A nanobody against a YhgA-like transposase

A mostly helical surface that mixes charged side chains with nonpolar patches poses a chemical problem: a binder must cover the greasy parts while replacing the water it strips from the charges. The site here, on a YhgA-like transposase from Actinoplanes (possibly a single domain of it), was such a surface. Nothing was measured experimentally; all structures and binding effects were computational predictions.

Target sequence: MFGIDMSGDLKPGPTELNLGIIHADRRNADLIMTGPHRVVHLEFQSRADPAMANRMLIYQGMLRGEPDHADKRLHQHVIVLGKGTSPTRIYEPPNLFFRFETHYARTLDPDILLDDPECAPWAVLAATTDDKERAARLVAIFQAVTFANEKSEAVRRDLIQTALTFATLVMKRENIERALKEVNMPVDMIHDTVWAQELIEEGRVESNRTNTVRILERRGIDHHQAELIAKALLDQNLETPVERAAFDDLEQLRALVDQND

Starting nanobody: QVQLQESGGGLVQAGGSLRLSCTASGRTVRYRPRGWFRQAPGKDREFVAAINYNGNSTDNAGSVKGRFTISRDNAKNTVYLQMNSLKPEDTAVYYCAAFYSLSDVTESSARYWGQGTQVTVSS

Computed backbone of the complex, before any changes:
Amino acid sequence: MFGIDMSGDLKPGPTELNLGIIHADRRNADLIMTGPHRVVHLEFQSRADPAMANRMLIYQGMLRGEPDHADKRLHQHVIVLGKGTSPTRIYEPPNLFFRFETHYARTLDPDILLDDPECAPWAVLAATTDDKERAARLVAIFQAVTFANEKSEAVRRDLIQTALTFATLVMKRENIERALKEVNMPVDMIHDTVWAQELIEEGRVESNRTNTVRILERRGIDHHQAELIAKALLDQNLETPVERAAFDDLEQLRALVDQND
Amino acid sequence: QVQLQESGGGLVQAGGSLRLSCTASGRTVRYRPRGWFRQAPGKDREFVAAINYNGNSTDNAGSVKGRFTISRDNAKNTVYLQMNSLKPEDTAVYYCAAFYSLSDVTESSARYWGQGTQVTVSS
């Protein structure tokens, strides 16, 4: 799809990662594929994430720290699903240079994607001239999946849900509902998709909160204050609360609670 | 790899009938809306008719309403335009097109085009 080499003896690897020194910093990568000679790491960016490059650097350190990855090449990729961009590198003072590959779903050819039912949901993310074209494309996606007779009903249902999930990143709800009506699908299907996205985000936020609290406690902050600081870090909509909890000055971290008082 | 092939054009006298066919090759367009445009000499290409993926909905230009009927046979991957009560004004090259959705059937929204078939209506 994006020219990422998935060939050879690649298999799913563990997605839970830890910083060896701290042990309280566990992170979940979106996709890790491990082979005898290389590791492929993929991250999906649904919405703007100004900290993505820093997160990719942290993930590289964690992946290289795993004993099973000695002597393997690490290939890192970000796939941007929605609007916005992601840098391909960090260049921070002259003594740090780090890069990874960034791919944009909006650059995909929707007509090629529509030819394969398993790829068809991705076509909604490809660029359009206007919202009318994107809505029409979503209708075509529903048809491509619905008439994939070689796929089981369960697989077709999962592909429709994937298309709805992707559509919510790039389309207004009313246009998604209109597309559902055109193909005689229940408009309340989008409700299930929004609910599932909320559950996934709750799980990610809760994991970050828990790890942030553990790190602050290891640094000597009492549990109650650690929870207040973690809440303040998450309320600032930061993608790196664990990193800040691990490395920021304790006086600065405590000040976050005073500001939110 | 998608091709749309028109057939059934030709010469017919005014008041006569003709049936055009549009057969698609490839999976991509089998279950998509298809339609017909026409271009008379010296004129812009204009919409004639379109039909949804399963035939449950059609759209016709006002100038051909009641005279032209669009239908489809998905087993043959073919769309038909039955043209009755033909007039000299119907003389044009007729093009088949495929779309994402019946709600967006303009010349600019067509994803694939056929090569066209000539229809000539003599008095």

Numbering runs sequentially along each chain, not by an antibody scheme. The nanobody's CDR3 loop lay against the target's Lys132 to Ala140 stretch and reached Asp111 and Glu182, while CDR1 and CDR2 met the region around Asp115, Phe147 and Glu150. Each mutant was made from the best design so far, called the template. Below, edited residues belong to the binder and the residues they touched to the target.

The first mutant carried Tyr53Thr in CDR2, where the tyrosine had packed against Gln143 and Phe147. The edit was predicted to weaken binding. No reliable pose emerged, but a short threonine probably could not cover the surface that the ring had.

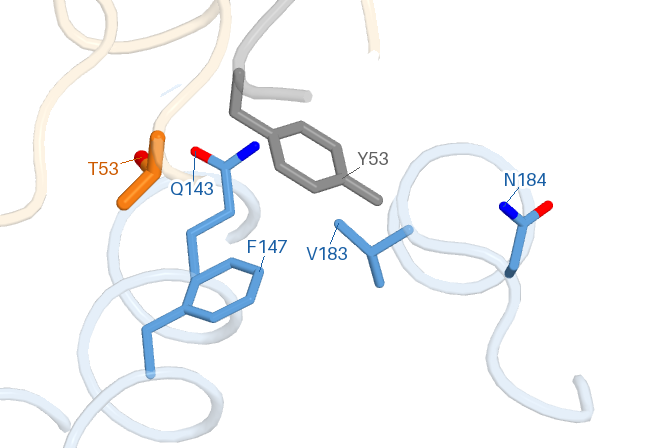
Tyr53Thr near target Gln143 and Phe147, with the old side chain gray, the new one orange and target residues blue. Throughout, dashed lines are the polar contacts of just the one model drawn; the discussion ignores those that don't recur across predictions.

Phe99Val changed a CDR3 residue with no consistent target contact. Compared with the template, this mutant lost predicted affinity. It could not be placed with confidence, and the contacts offered no explanation; the ring may have supported the loop from within.

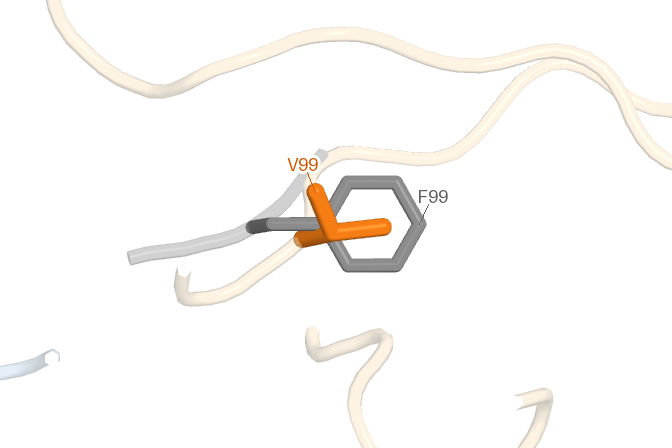
Phe99Val laid onto the template's pose, with no target residue close enough to draw.

Arg32Phe and Tyr53Phe came together. Arg32, in CDR1, had only grazed Asp111, Leu114 and Ala140, while Tyr53 lay on Gln143 and Phe147. The computed comparison came out worse for the mutant. Its pose was uncertain, and the lost charge could not be separated from the lost hydroxyl as a cause.

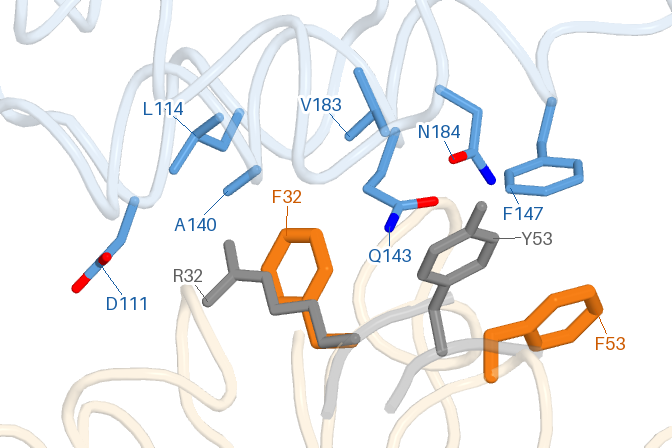
Arg32Phe and Tyr53Phe, with target residues including Asp111, Leu114, Ala140, Gln143 and Phe147.

Ser101Ala and Leu102Tyr altered neighbors in CDR3. The serine had packed on Ala136 and Val139 and hydrogen-bonded to Glu182, which the leucine also bound through its backbone. Predicted binding was far better than the template's, and both edits were carried forward. Ala101 kept the packing, Tyr102 kept the backbone bond, and the binder's Ser103 now bonded to Glu182 through both backbone and side chain. Alanine plausibly suited the nonpolar patch while Ser103 took over the polar duty, though neither edit could be credited alone.

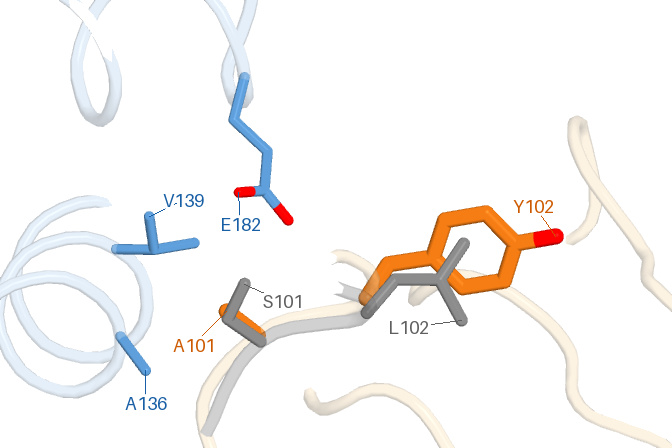
Ser101Ala and Leu102Tyr beside target Ala136, Val139 and Glu182.

Ala101Met and Ser103Gln replaced the alanine on Ala136 and Val139 and the serine holding Glu182. Adding them was expected to make binding much weaker. The pose shifted: Met101 lay on Ala135, Arg178, Ala179 and Glu182, and Gln103 bonded to Glu182 and the Arg178 backbone. Despite some new CDR1 contacts, the binder's Arg27, Tyr31 and Tyr100 lost their respective holds on Glu150, Phe147 and Asp111. The longer side chains probably did not fit the original arrangement.

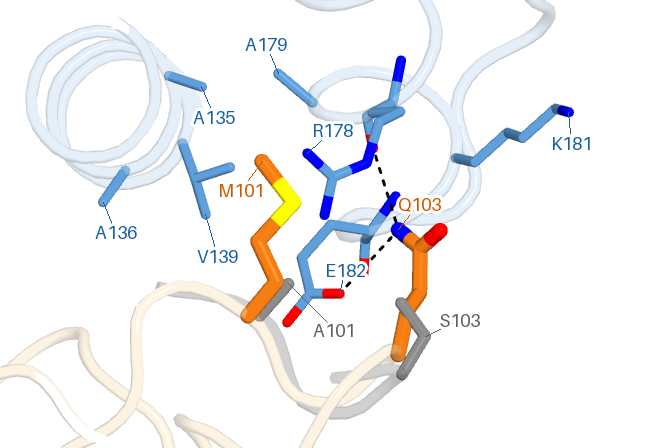
Ala101Met and Ser103Gln, with the old binder laid onto the new pose near target Ala135, Val139, Arg178 and Glu182.

Arg32Trp was paired with Tyr53Phe. In this template, Arg32 still brushed Asp111, Leu114 and Ala140, and Tyr53 rested on Phe147. Relative to it, the mutant showed a large loss of modelled affinity. Trp32 packed on Leu114, and Phe53 on Gln143 and Phe147, so the contacts did not account for the loss.

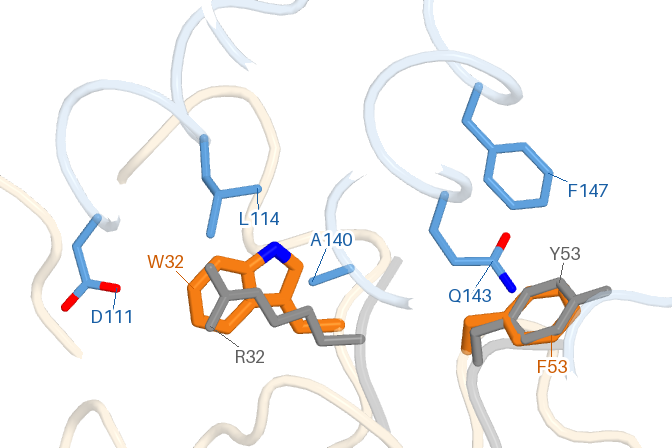
Arg32Trp and Tyr53Phe, with target Asp111, Leu114, Ala140, Gln143 and Phe147.

Arg111His changed the CDR3 arginine that formed salt bridges with the target's Asp111 and Glu133. The prediction placed this mutant far below the template. No dependable pose was found. Histidine, shorter and mostly neutral, presumably could not bridge two carboxylates.

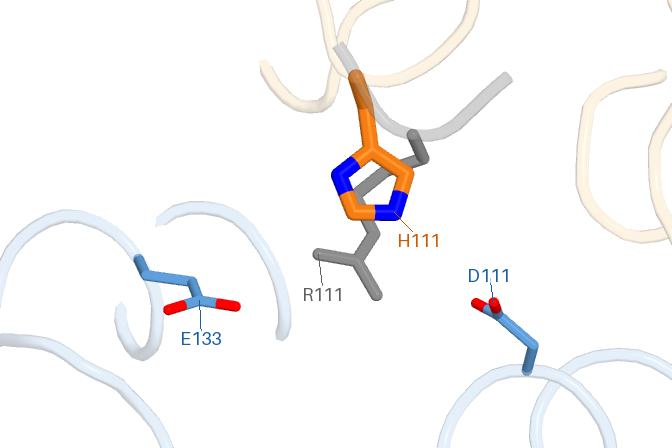
Binder edit Arg111His beside target Asp111 and Glu133.

Arg32Phe was next combined with Asp104Tyr. The arginine had made glancing contact with Asp111, Leu114 and Ala140, and the CDR3 aspartate had packed against Lys132 and formed a salt bridge with it. Modelled binding was worse than the template's. Phe32 touched Ala140, and Tyr104 lay across Lys132, Glu133 and Ala136. Extra packing may not have repaid the lost ion pair, although either edit could have been responsible.

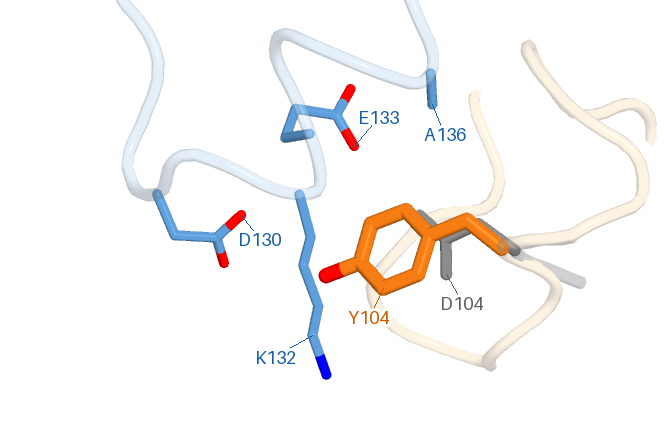
Asp104Tyr with target Asp130, Lys132, Glu133 and Ala136.

Ala101Ser and Asp104Asn changed the residue on Ala136 and Val139 and the partner of Lys132. Together they were predicted to weaken binding greatly. Ser101 packed as before, but Asn104 had no lasting contact, and the binder's Ser103 lost its backbone bond to Glu182. The binder's Thr28 newly touched Leu114, and its Tyr112 bonded to Asp111. Losing the charge opposite Lys132 was a likely cost, but the serine may have contributed.

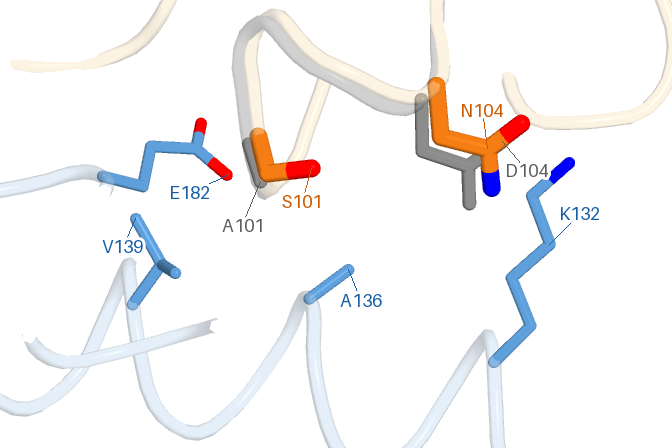
Ala101Ser and Asp104Asn with target Lys132, Ala136, Val139 and Glu182.

Tyr102Lys replaced a residue whose backbone bonded to Glu182. Against the template, computed affinity fell sharply. The mutant had no convincing pose. Lysine could make the same backbone bond, so the side chain apparently mattered, perhaps because a positive charge sat poorly near the target's Lys132.

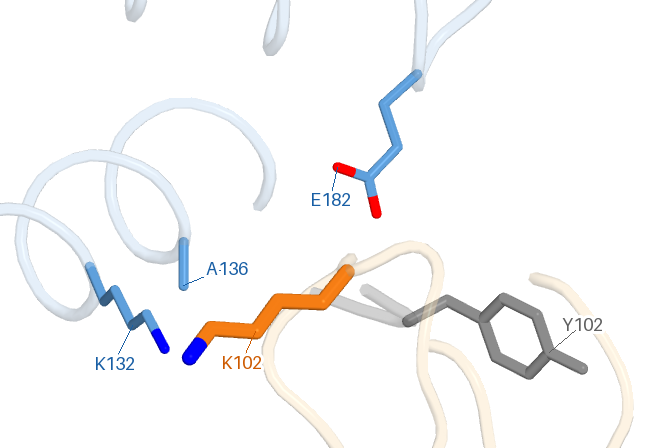
Tyr102Lys with target Lys132, Ala136 and Glu182.

Tyr100Arg changed the CDR3 tyrosine that hydrogen-bonded to Asp111 and packed among Leu114, Ala136, Arg137 and Ala140. In the calculations, the mutant came out far worse than the template. Its placement was unresolved. Arginine can pair with aspartate, but here it probably fitted the nonpolar walls badly and brought like charge near Arg137.

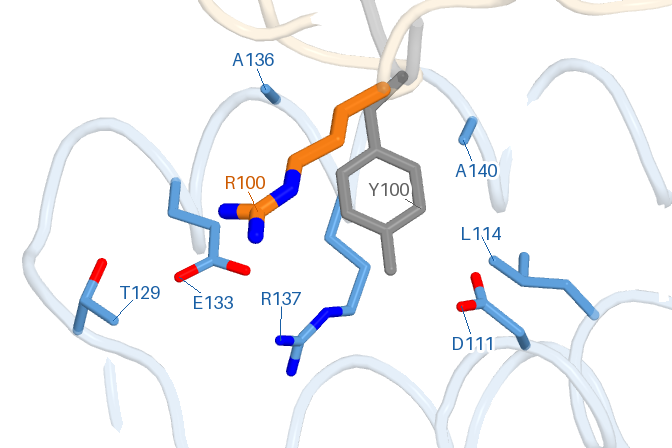
Tyr100Arg laid onto the template's pose, near target Asp111, Leu114, Ala136, Arg137 and Ala140.

Ala101Trp enlarged the side chain resting on Ala136 and Val139. Binding was predicted to be far poorer than the template's. The binder moved, and Trp101 met Lys132, Ala135, Val139, Arg178 and Glu182. CDR1 found new salt bridges, but the binder's Arg27, Tyr53 and Tyr100 lost their respective contacts with Glu150, Phe147 and Asp111. As with methionine, bulk seemed to push the binder out of position.

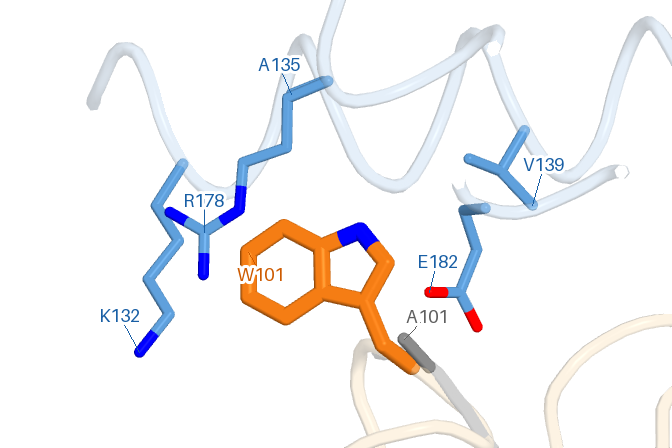
Ala101Trp, with the old binder laid onto the new pose near target Lys132, Ala135, Val139, Arg178 and Glu182.

Tyr100Phe removed only the hydroxyl from the residue that bonded to Asp111 and packed on Leu114, Ala136, Arg137 and Ala140. This edit was expected to make binding much weaker. No trustworthy pose resulted. Together with the arginine mutant, this suggested that the site needed both a ring and a hydrogen-bond donor.

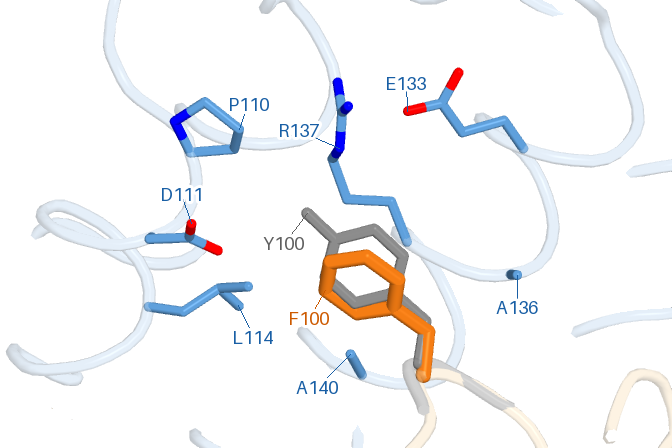
Tyr100Phe with target residues including Asp111, Leu114, Ala136, Arg137 and Ala140.

Pro33Ala changed a CDR1 residue that had no regular contact with the target. Compared with the template, the mutant gained predicted affinity, and the edit was kept. Ala33 made no steady contact either, so any benefit was presumably indirect, perhaps from freeing the backbone of proline's constraint.

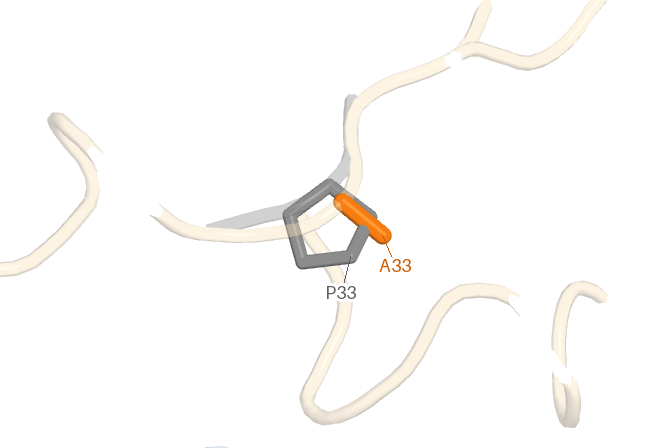
Pro33Ala, with no target residue near enough to be shown.

The best design overall carried Pro33Ala, Ser101Ala and Leu102Tyr. Its predicted binding was far better than the starting nanobody's, though its interface was modelled with only moderate confidence.

Final nanobody: QVQLQESGGGLVQAGGSLRLSCTASGRTVRYRARGWFRQAPGKDREFVAAINYNGNSTDNAGSVKGRFTISRDNAKNTVYLQMNSLKPEDTAVYYCAAFYAYSDVTESSARYWGQGTQVTVSS

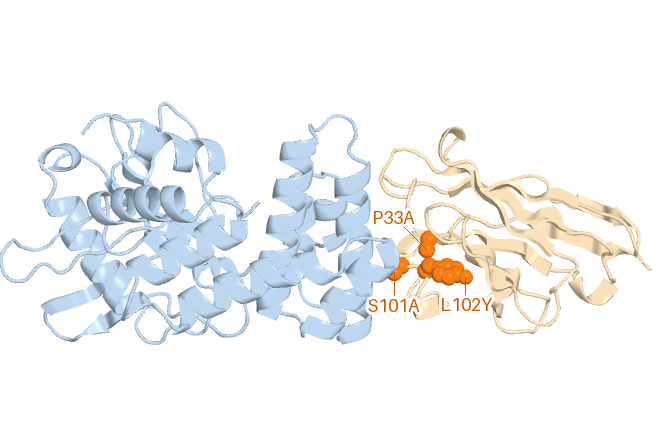
The final complex, with the target pale blue, the binder pale orange and side chains that differ from the start as orange spheres.

The predictions favored an interface carried by CDR3: tyrosine at binder position 100, packing near the target's Leu114 and Ala140 and bonding to Asp111; a small residue at 101 against Ala136 and Val139; and arginine at 111, bridging Asp111 and Glu133. They also supported tyrosine at 102 with serine at 103 beside Glu182, and aspartate at 104 opposite Lys132, though much of that evidence came from paired edits. Tyrosine at 53 covered Gln143 and Phe147, while phenylalanine at 99 and alanine at 33 seemed to help indirectly. The binder's Arg27, Thr28 and Tyr31 met Glu150, Asp115 and Phe147 but were never varied. The predictions disfavored bulk at 101, lysine at 102, loss of the Tyr100 hydroxyl or of the CDR3 salt bridges, and every combination that put an aromatic ring at 32.